# Reading a nanobody's interface with FlgN

The starting design is a nanobody set against a largely helical surface of the bacterial flagellar protein FlgN.

Target sequence: MITTKKTAQDILQEELLKERIAVLTRASERLTQALDTLKGIEAGIDEDMALLKAQGESPEFFGPEYRHRAKLISGVNEKIDQFNTAREYAEVRMYYLIVTREALGLRRHQRIEEFYRIPPRKQRLVER

Starting nanobody: EVQLVESGGGLVQAGGSLRLSCVASGITLSSDLVAWYRQPPGNERDWVATILGTQPIYADSVKGRFTVSRDNAKNTLYLQMNSLEPEDTATYYCWDDDATIWGQGTLVTVSS

Predicted starting complex, target first:
Amino acid sequence: MITTKKTAQDILQEELLKERIAVLTRASERLTQALDTLKGIEAGIDEDMALLKAQGESPEFFGPEYRHRAKLISGVNEKIDQFNTAREYAEVRMYYLIVTREALGLRRHQRIEEFYRIPPRKQRLVER
Amino acid sequence: EVQLVESGGGLVQAGGSLRLSCVASGITLSSDLVAWYRQPPGNERDWVATILGTQPIYADSVKGRFTVSRDNAKNTLYLQMNSLEPEDTATYYCWDDDATIWGQGTLVTVSS
């Protein structure tokens, strides 16, 4: 292998690029973790929504069943609030990833946005 | 279907050489940034080498020993690994800044 001797300026430029690559790697990992958190909360919401649908299809409406349904709705709404908070964090992580990419001269972010899709905000259920 | 498929790993003695390949399908390898990473057993994934545009950049631990290159006609990224050391033992992954997936990787084991 033939190697060429590098100037001090070349060495400094490479060190700066390595630092930016490390920051880029960390930013990508943080966004992935934020999206995994969102998927986990959403799965819990989907499970609770399935329970609410099953109860709403029951012909048996009792006084205790109304209180049970209200408790389920309240629990889903707590998870929806957690989801929306986690979603805002994921948007911050996406912003940092894009800024980090631009610091490396990467200007096209369409595939990043397609592959790291952040789901939309969820609306709270109406309590009764 | 977008895939990055790494190959060329294996068992090699310290001081030996291996060449890894990463073939992309369903996507053209990015002209902006492509990279090699590695994950040593029981550890987090570490950066190894990048081609940023046309500029190769290396982690300090592999500089002078590893050479990253690409063949655009074959849609393939390469990592030539020379003077291998036991600490180079890891599963090696390629990465493309347009892709969000990792392949299964290719295991490199360097025995003393």

Numbering runs sequentially along each chain, without an antibody scheme. Every structure and outcome here is computed, and none rests on a binding measurement.

The binder's framework and CDR2 lie along one target helix: Y37 hydrogen-bonds to T25, W47 rests on K18 and I21, and D60 and K63 form salt bridges with K18 and E14. In CDR1, D32 and L33 meet the target's loop residue L106, while I27 touches its R111. In CDR3, D97 pairs with the target's R101.

Each design mutates the parent sequence, meaning the best so far, and is compared with it.

## S31→R and D98→L

What happens when CDR1's S31, which has no steady contact, becomes arginine, and CDR3's D98, resting on the target's R111, becomes leucine? The modelled interface is essentially unchanged, so the parent sequence stays. R31 finds no partner. L98 touches the target's R111 and I112, but binder I27 leaves R111, perhaps offsetting any gain.

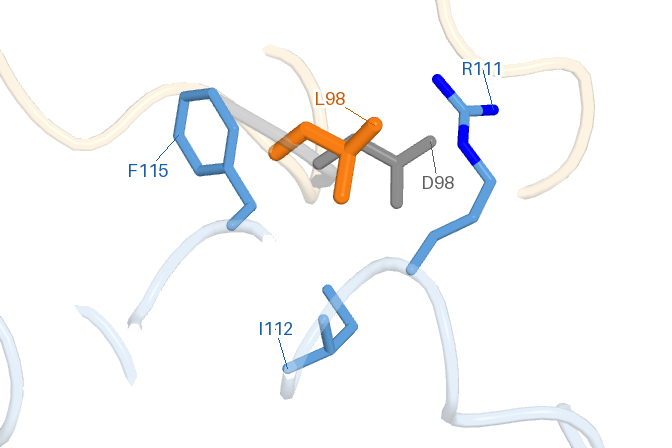
D98→L near the target's R111, I112 and F115, with the old binder overlaid on the new pose and, as in all close-ups, the old side chain gray, the new one orange and target residues blue. Dashes in these pictures mark polar contacts in a single prediction; the text follows the consensus of the predictions, so the two can differ.

## I57→Y

In CDR2, I57 lies against the target's L17 and I21. How does tyrosine do there? The modelled interface deteriorates, and the mutation is dropped. No reliable pose emerges, so we can only infer that a large ring with a polar tip suits this aliphatic patch poorly.

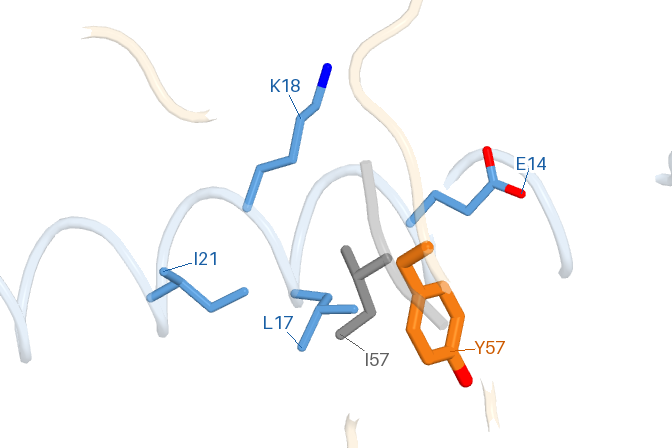
I57→Y beside the target's E14, L17, K18 and I21.

## G53→F and I57→L

What if the same I57 becomes leucine, while CDR2's G53, with no steady contact, becomes phenylalanine? The modelled interface improves, and both mutations enter the parent sequence. F53 covers the target's G105 and L106, and L57 keeps L17 but leaves I21. A ring lying over an exposed glycine is a plausible gain, though the credit cannot be divided between the mutations.

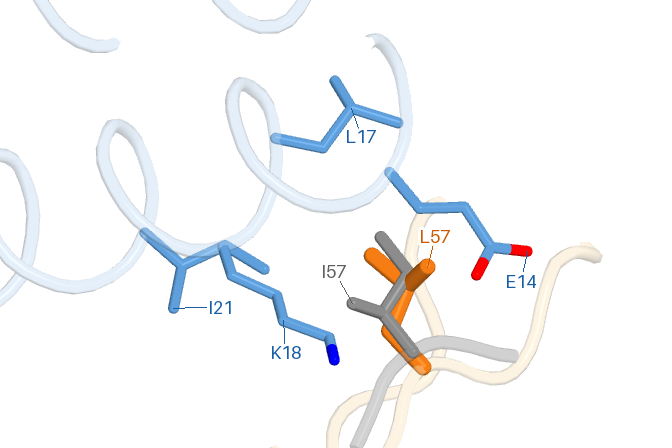
I57→L beside the target's E14, L17, K18 and I21.

## T100→A

CDR3's T100 leans on the target's Y116. What follows from trimming it to alanine? The modelled interface improves greatly, and A100 is carried forward.

Alanine sits against the target's R111 and I112. Binder W95 now reaches I112 and F115, and binder W102 also meets F115. Meanwhile binder I27, D32 and T50 ease away from R111, L106 and I21, respectively. Removing threonine's branch and hydroxyl probably lets CDR3 settle closer, bringing existing tryptophans onto a hydrophobic patch.

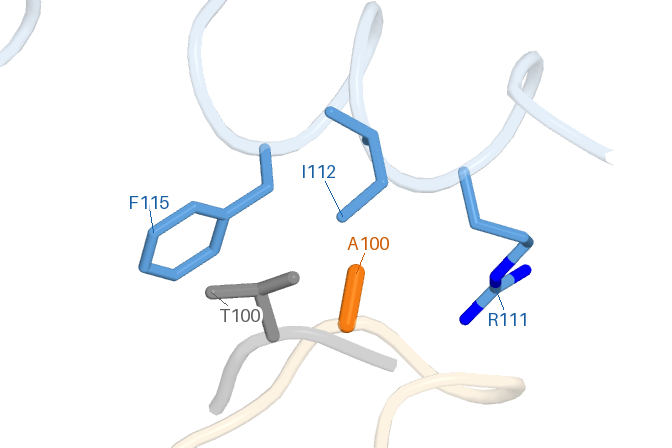
T100→A near the target's R111, I112 and F115, with the old binder overlaid on the new pose.

## L33→W and D97→Y

Binder L33 touches the target's L106, and binder D97 forms a salt bridge with R101. What do aromatic rings do in their place? The modelled interface deteriorates sharply, and neither is kept. With no dependable pose, crowding at position 33 and loss of the charge pair both remain possible causes.

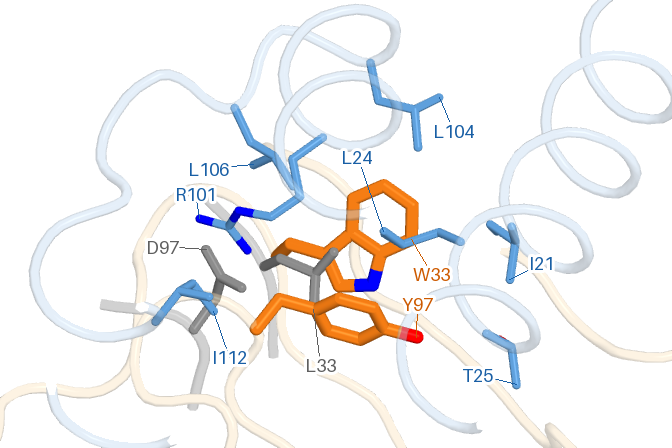
L33→W and D97→Y among target residues including L24, R101 and L106.

## T50→W and L57→H

In CDR2, T50 only grazes the target's I21, while L57 rests on L17. How do tryptophan and histidine compare? The modelled interface deteriorates badly, leaving the parent sequence in place. The binder cannot be placed with confidence. Tryptophan may be too bulky or histidine too polar, and this design cannot tell us which.

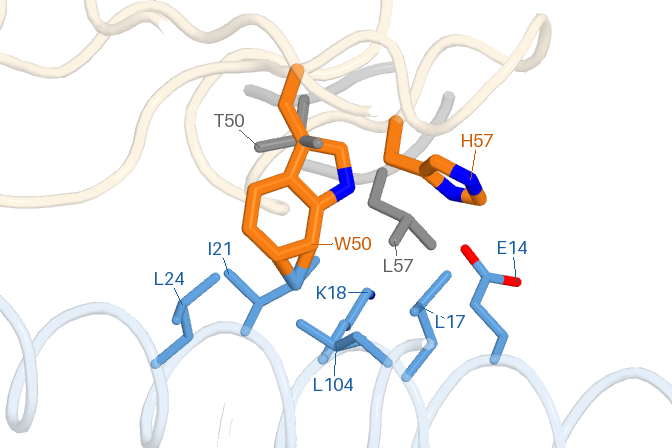
T50→W and L57→H near the target's L17, I21 and L24.

## L33→G

What comes of removing the side chain of binder L33, which touches the target's L106? We see a large deterioration in the modelled interface, and leucine stays. Again the pose is uncertain. Because this mutation stands alone, it suggests that L33 matters, whether by covering L106 or by steadying the binder's own structure.

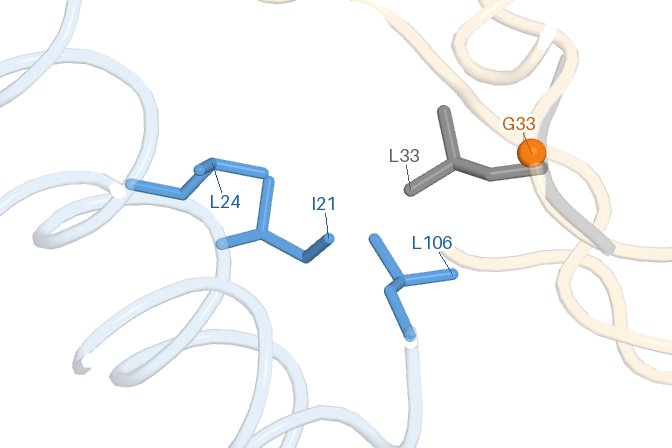
L33→G near the target's I21, L24 and L106, with the variant overlaid on the earlier pose.

## D97→H and A100→S

Binder D97 pairs with the target's R101, and A100 lies against R111 and I112. Where do histidine and serine lead? The modelled interface deteriorates steeply, and both are discarded.

The pose shifts. H97 touches the target's L24 and hydrogen-bonds to R101, while S100 hydrogen-bonds to Y116. Binder W95 loses I112, and binder D32 loses a salt bridge with R108. The new hydrogen bonds seem a poor trade for charge pairs and hydrophobic packing, though either mutation could be responsible.

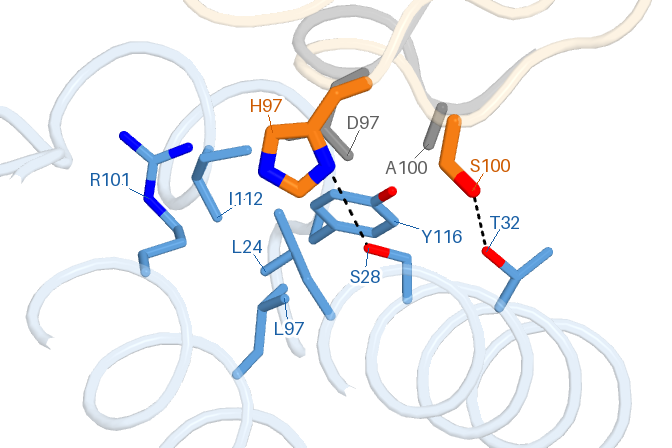
D97→H and A100→S near the target's L24, R101, I112 and Y116, with the old binder overlaid on the new pose.

## F53→S and P56→N

Binder F53 covers the target's G105, and P56 just brushes E14. What do small polar residues bring to CDR2? The modelled interface deteriorates markedly, so the parent sequence stands. Neither newcomer makes a steady contact, the pose moves, and binder W95 leaves the target's I112 and F115. Losing the ring or proline's rigidity may unsettle the whole fit.

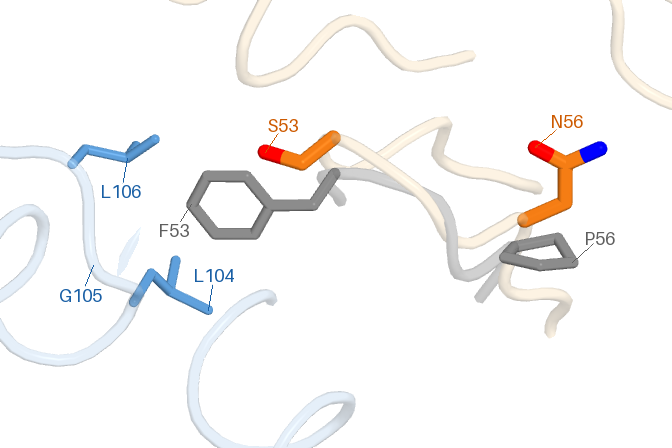
F53→S and P56→N with the target's L104, G105 and L106.

## F53→W and D98→Y

In the parent sequence, F53 lies on the target's G105 and D98 now pairs with R108. What is the effect of enlarging both? The modelled interface deteriorates severely, and neither mutation survives. W53 still covers G105, while Y98 hydrogen-bonds to R108 and lies against R108 and R111. The lost salt bridge is one suspect, and tryptophan's bulk is another.

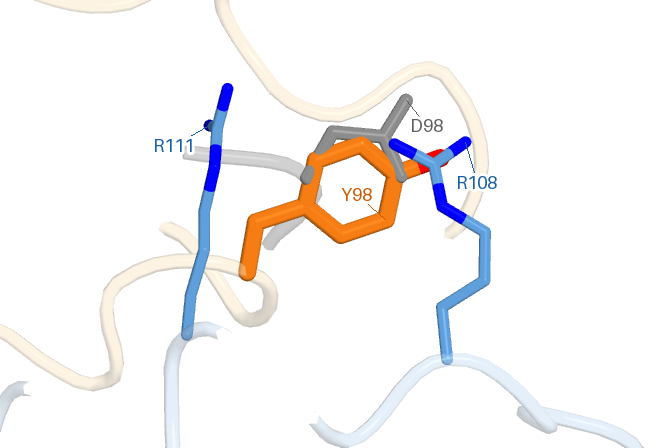
D98→Y beside the target's R108 and R111.

## L52→Y and F53→Y

Binder L52 sits on the target's L17 and L104, next to F53 on G105. How do tyrosines fare at both positions? The modelled interface deteriorates greatly, and the pair is set aside. Y52 keeps leucine's partners, and the tyrosines hydrogen-bond to the target backbone at L104 and G105. Yet binder W95 leaves I112 and F115, and A100 leaves R111. Accommodating the tyrosines may pull CDR3 out of position.

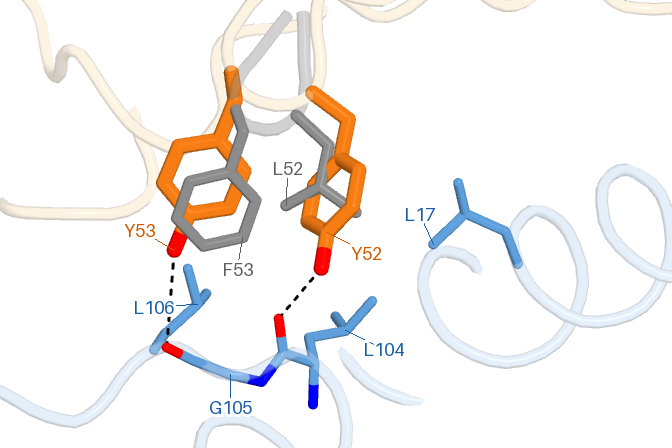
L52→Y and F53→Y beside the target's L17, L104, G105 and L106.

## A100→Y

What does tyrosine do in place of binder A100, against the target's R111 and I112? The modelled interface deteriorates, and alanine remains. Y100 reaches I112, F115 and Y116, but binder W95 loses I112 and W102 loses F115. As with threonine, a larger residue here appears to hold the tryptophans back.

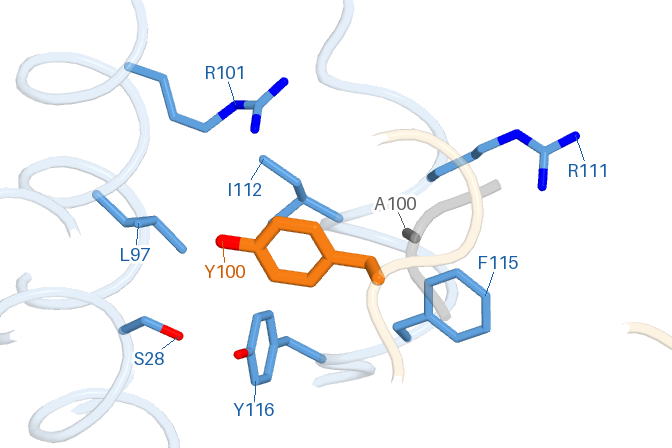
A100→Y among target residues including R111, I112, F115 and Y116.

## L57→Q

Binder L57 rests on the target's L17. How does glutamine compare? With it the modelled interface deteriorates, so leucine is retained. Q57 touches both L17 and I21, and binder T50 regains I21. Despite the added contact, a polar amide probably makes a poorer partner for these hydrophobic side chains.

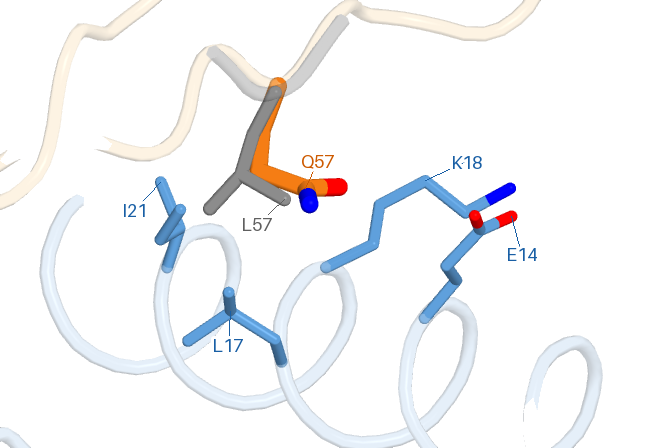
L57→Q beside the target's E14, L17, K18 and I21.

## Y58→E

CDR2's Y58 makes only glancing contact with the target's K18. What changes with glutamate? The modelled interface improves, and E58 joins the parent sequence. It too hardly reaches K18, so its own contacts do not explain the result. Binder T50 and L57 close onto the target's I21, and L57 also meets E14, suggesting an indirect gain through the seating of CDR2.

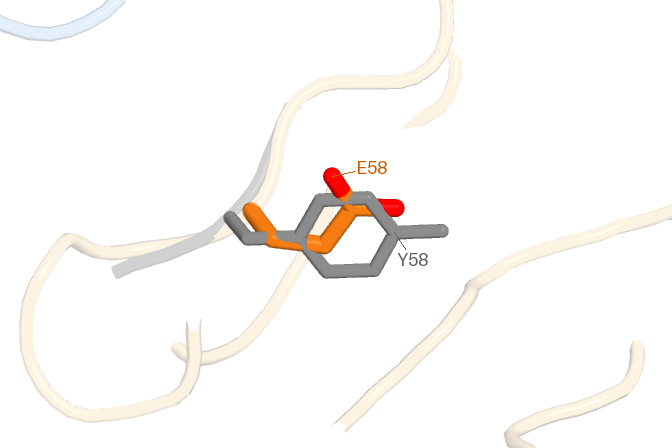
Y58→E, with no target residue near enough to draw.

## A99→I

CDR3's A99 skims the target's R111. What does isoleucine make of this spot? The modelled interface deteriorates by a wide margin, and A99 stays. I99 lies against R111 and F115, but across the interface binder L57 loses K18 and I21. The added bulk may tilt the binder away from that helix.

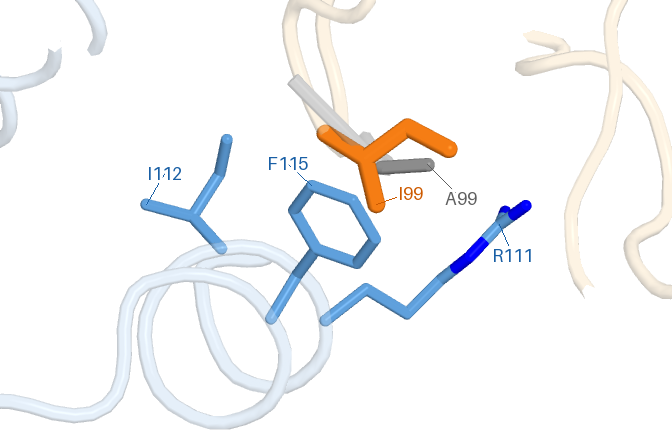
A99→I near the target's R111, I112 and F115, with the old binder overlaid on the new pose.

## T28→I

CDR1's T28 has no steady target contact. What difference does isoleucine make? The modelled interface holds about level, and the parent sequence is kept. I28 finds no partner either, which probably explains the indifference.

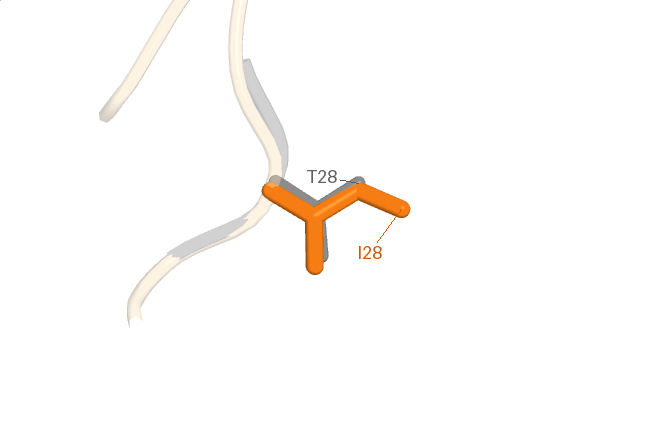
T28→I, with no target residue near enough to draw.

## What FlgN asks of a binder

The best design carries G53→F, I57→L, Y58→E and T100→A. Its modelled interface is greatly improved over the start and is predicted with confidence.

Final nanobody: EVQLVESGGGLVQAGGSLRLSCVASGITLSSDLVAWYRQPPGNERDWVATILFTQPLEADSVKGRFTVSRDNAKNTLYLQMNSLEPEDTATYYCWDDDAAIWGQGTLVTVSS

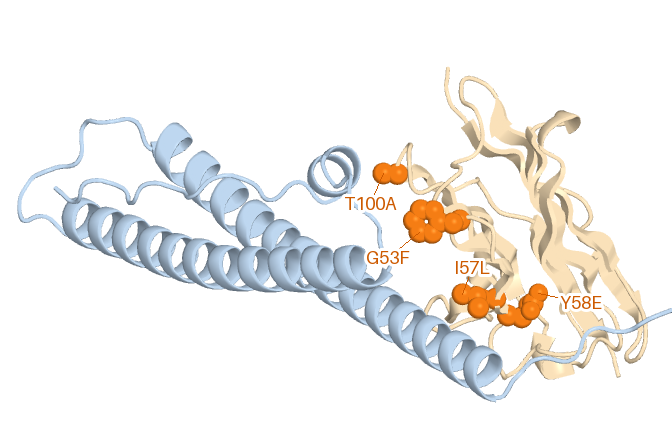
The final complex, with the target pale blue, the binder pale orange and side chains that differ from the start as orange spheres.

The predictions favor small residues at binder positions 99 and 100, with alanine at 100 apparently letting W95 and W102 reach the target's hydrophobic I112 and F115 patch. They favor aliphatic residues at 33, against the target's L106, and at 57, against L17 and I21, with glutamate next door at 58.

The preferred design also has L52 on the target's L17 and L104, F53 over G105, and aspartates at 32, 97 and 98 pairing with R108 and R101. These were changed only alongside other mutations or not at all, so their individual worth is less certain. The same caution applies to the untested framework contacts of Y37, W47 and D60 with the target's T25, I21 and K18.

The predictions discourage bulk at binder positions 99 and 100, glycine at 33, and tyrosine or glutamine at 57. Above all, they disfavor buying a local contact or hydrogen bond at the cost of packing elsewhere in the interface.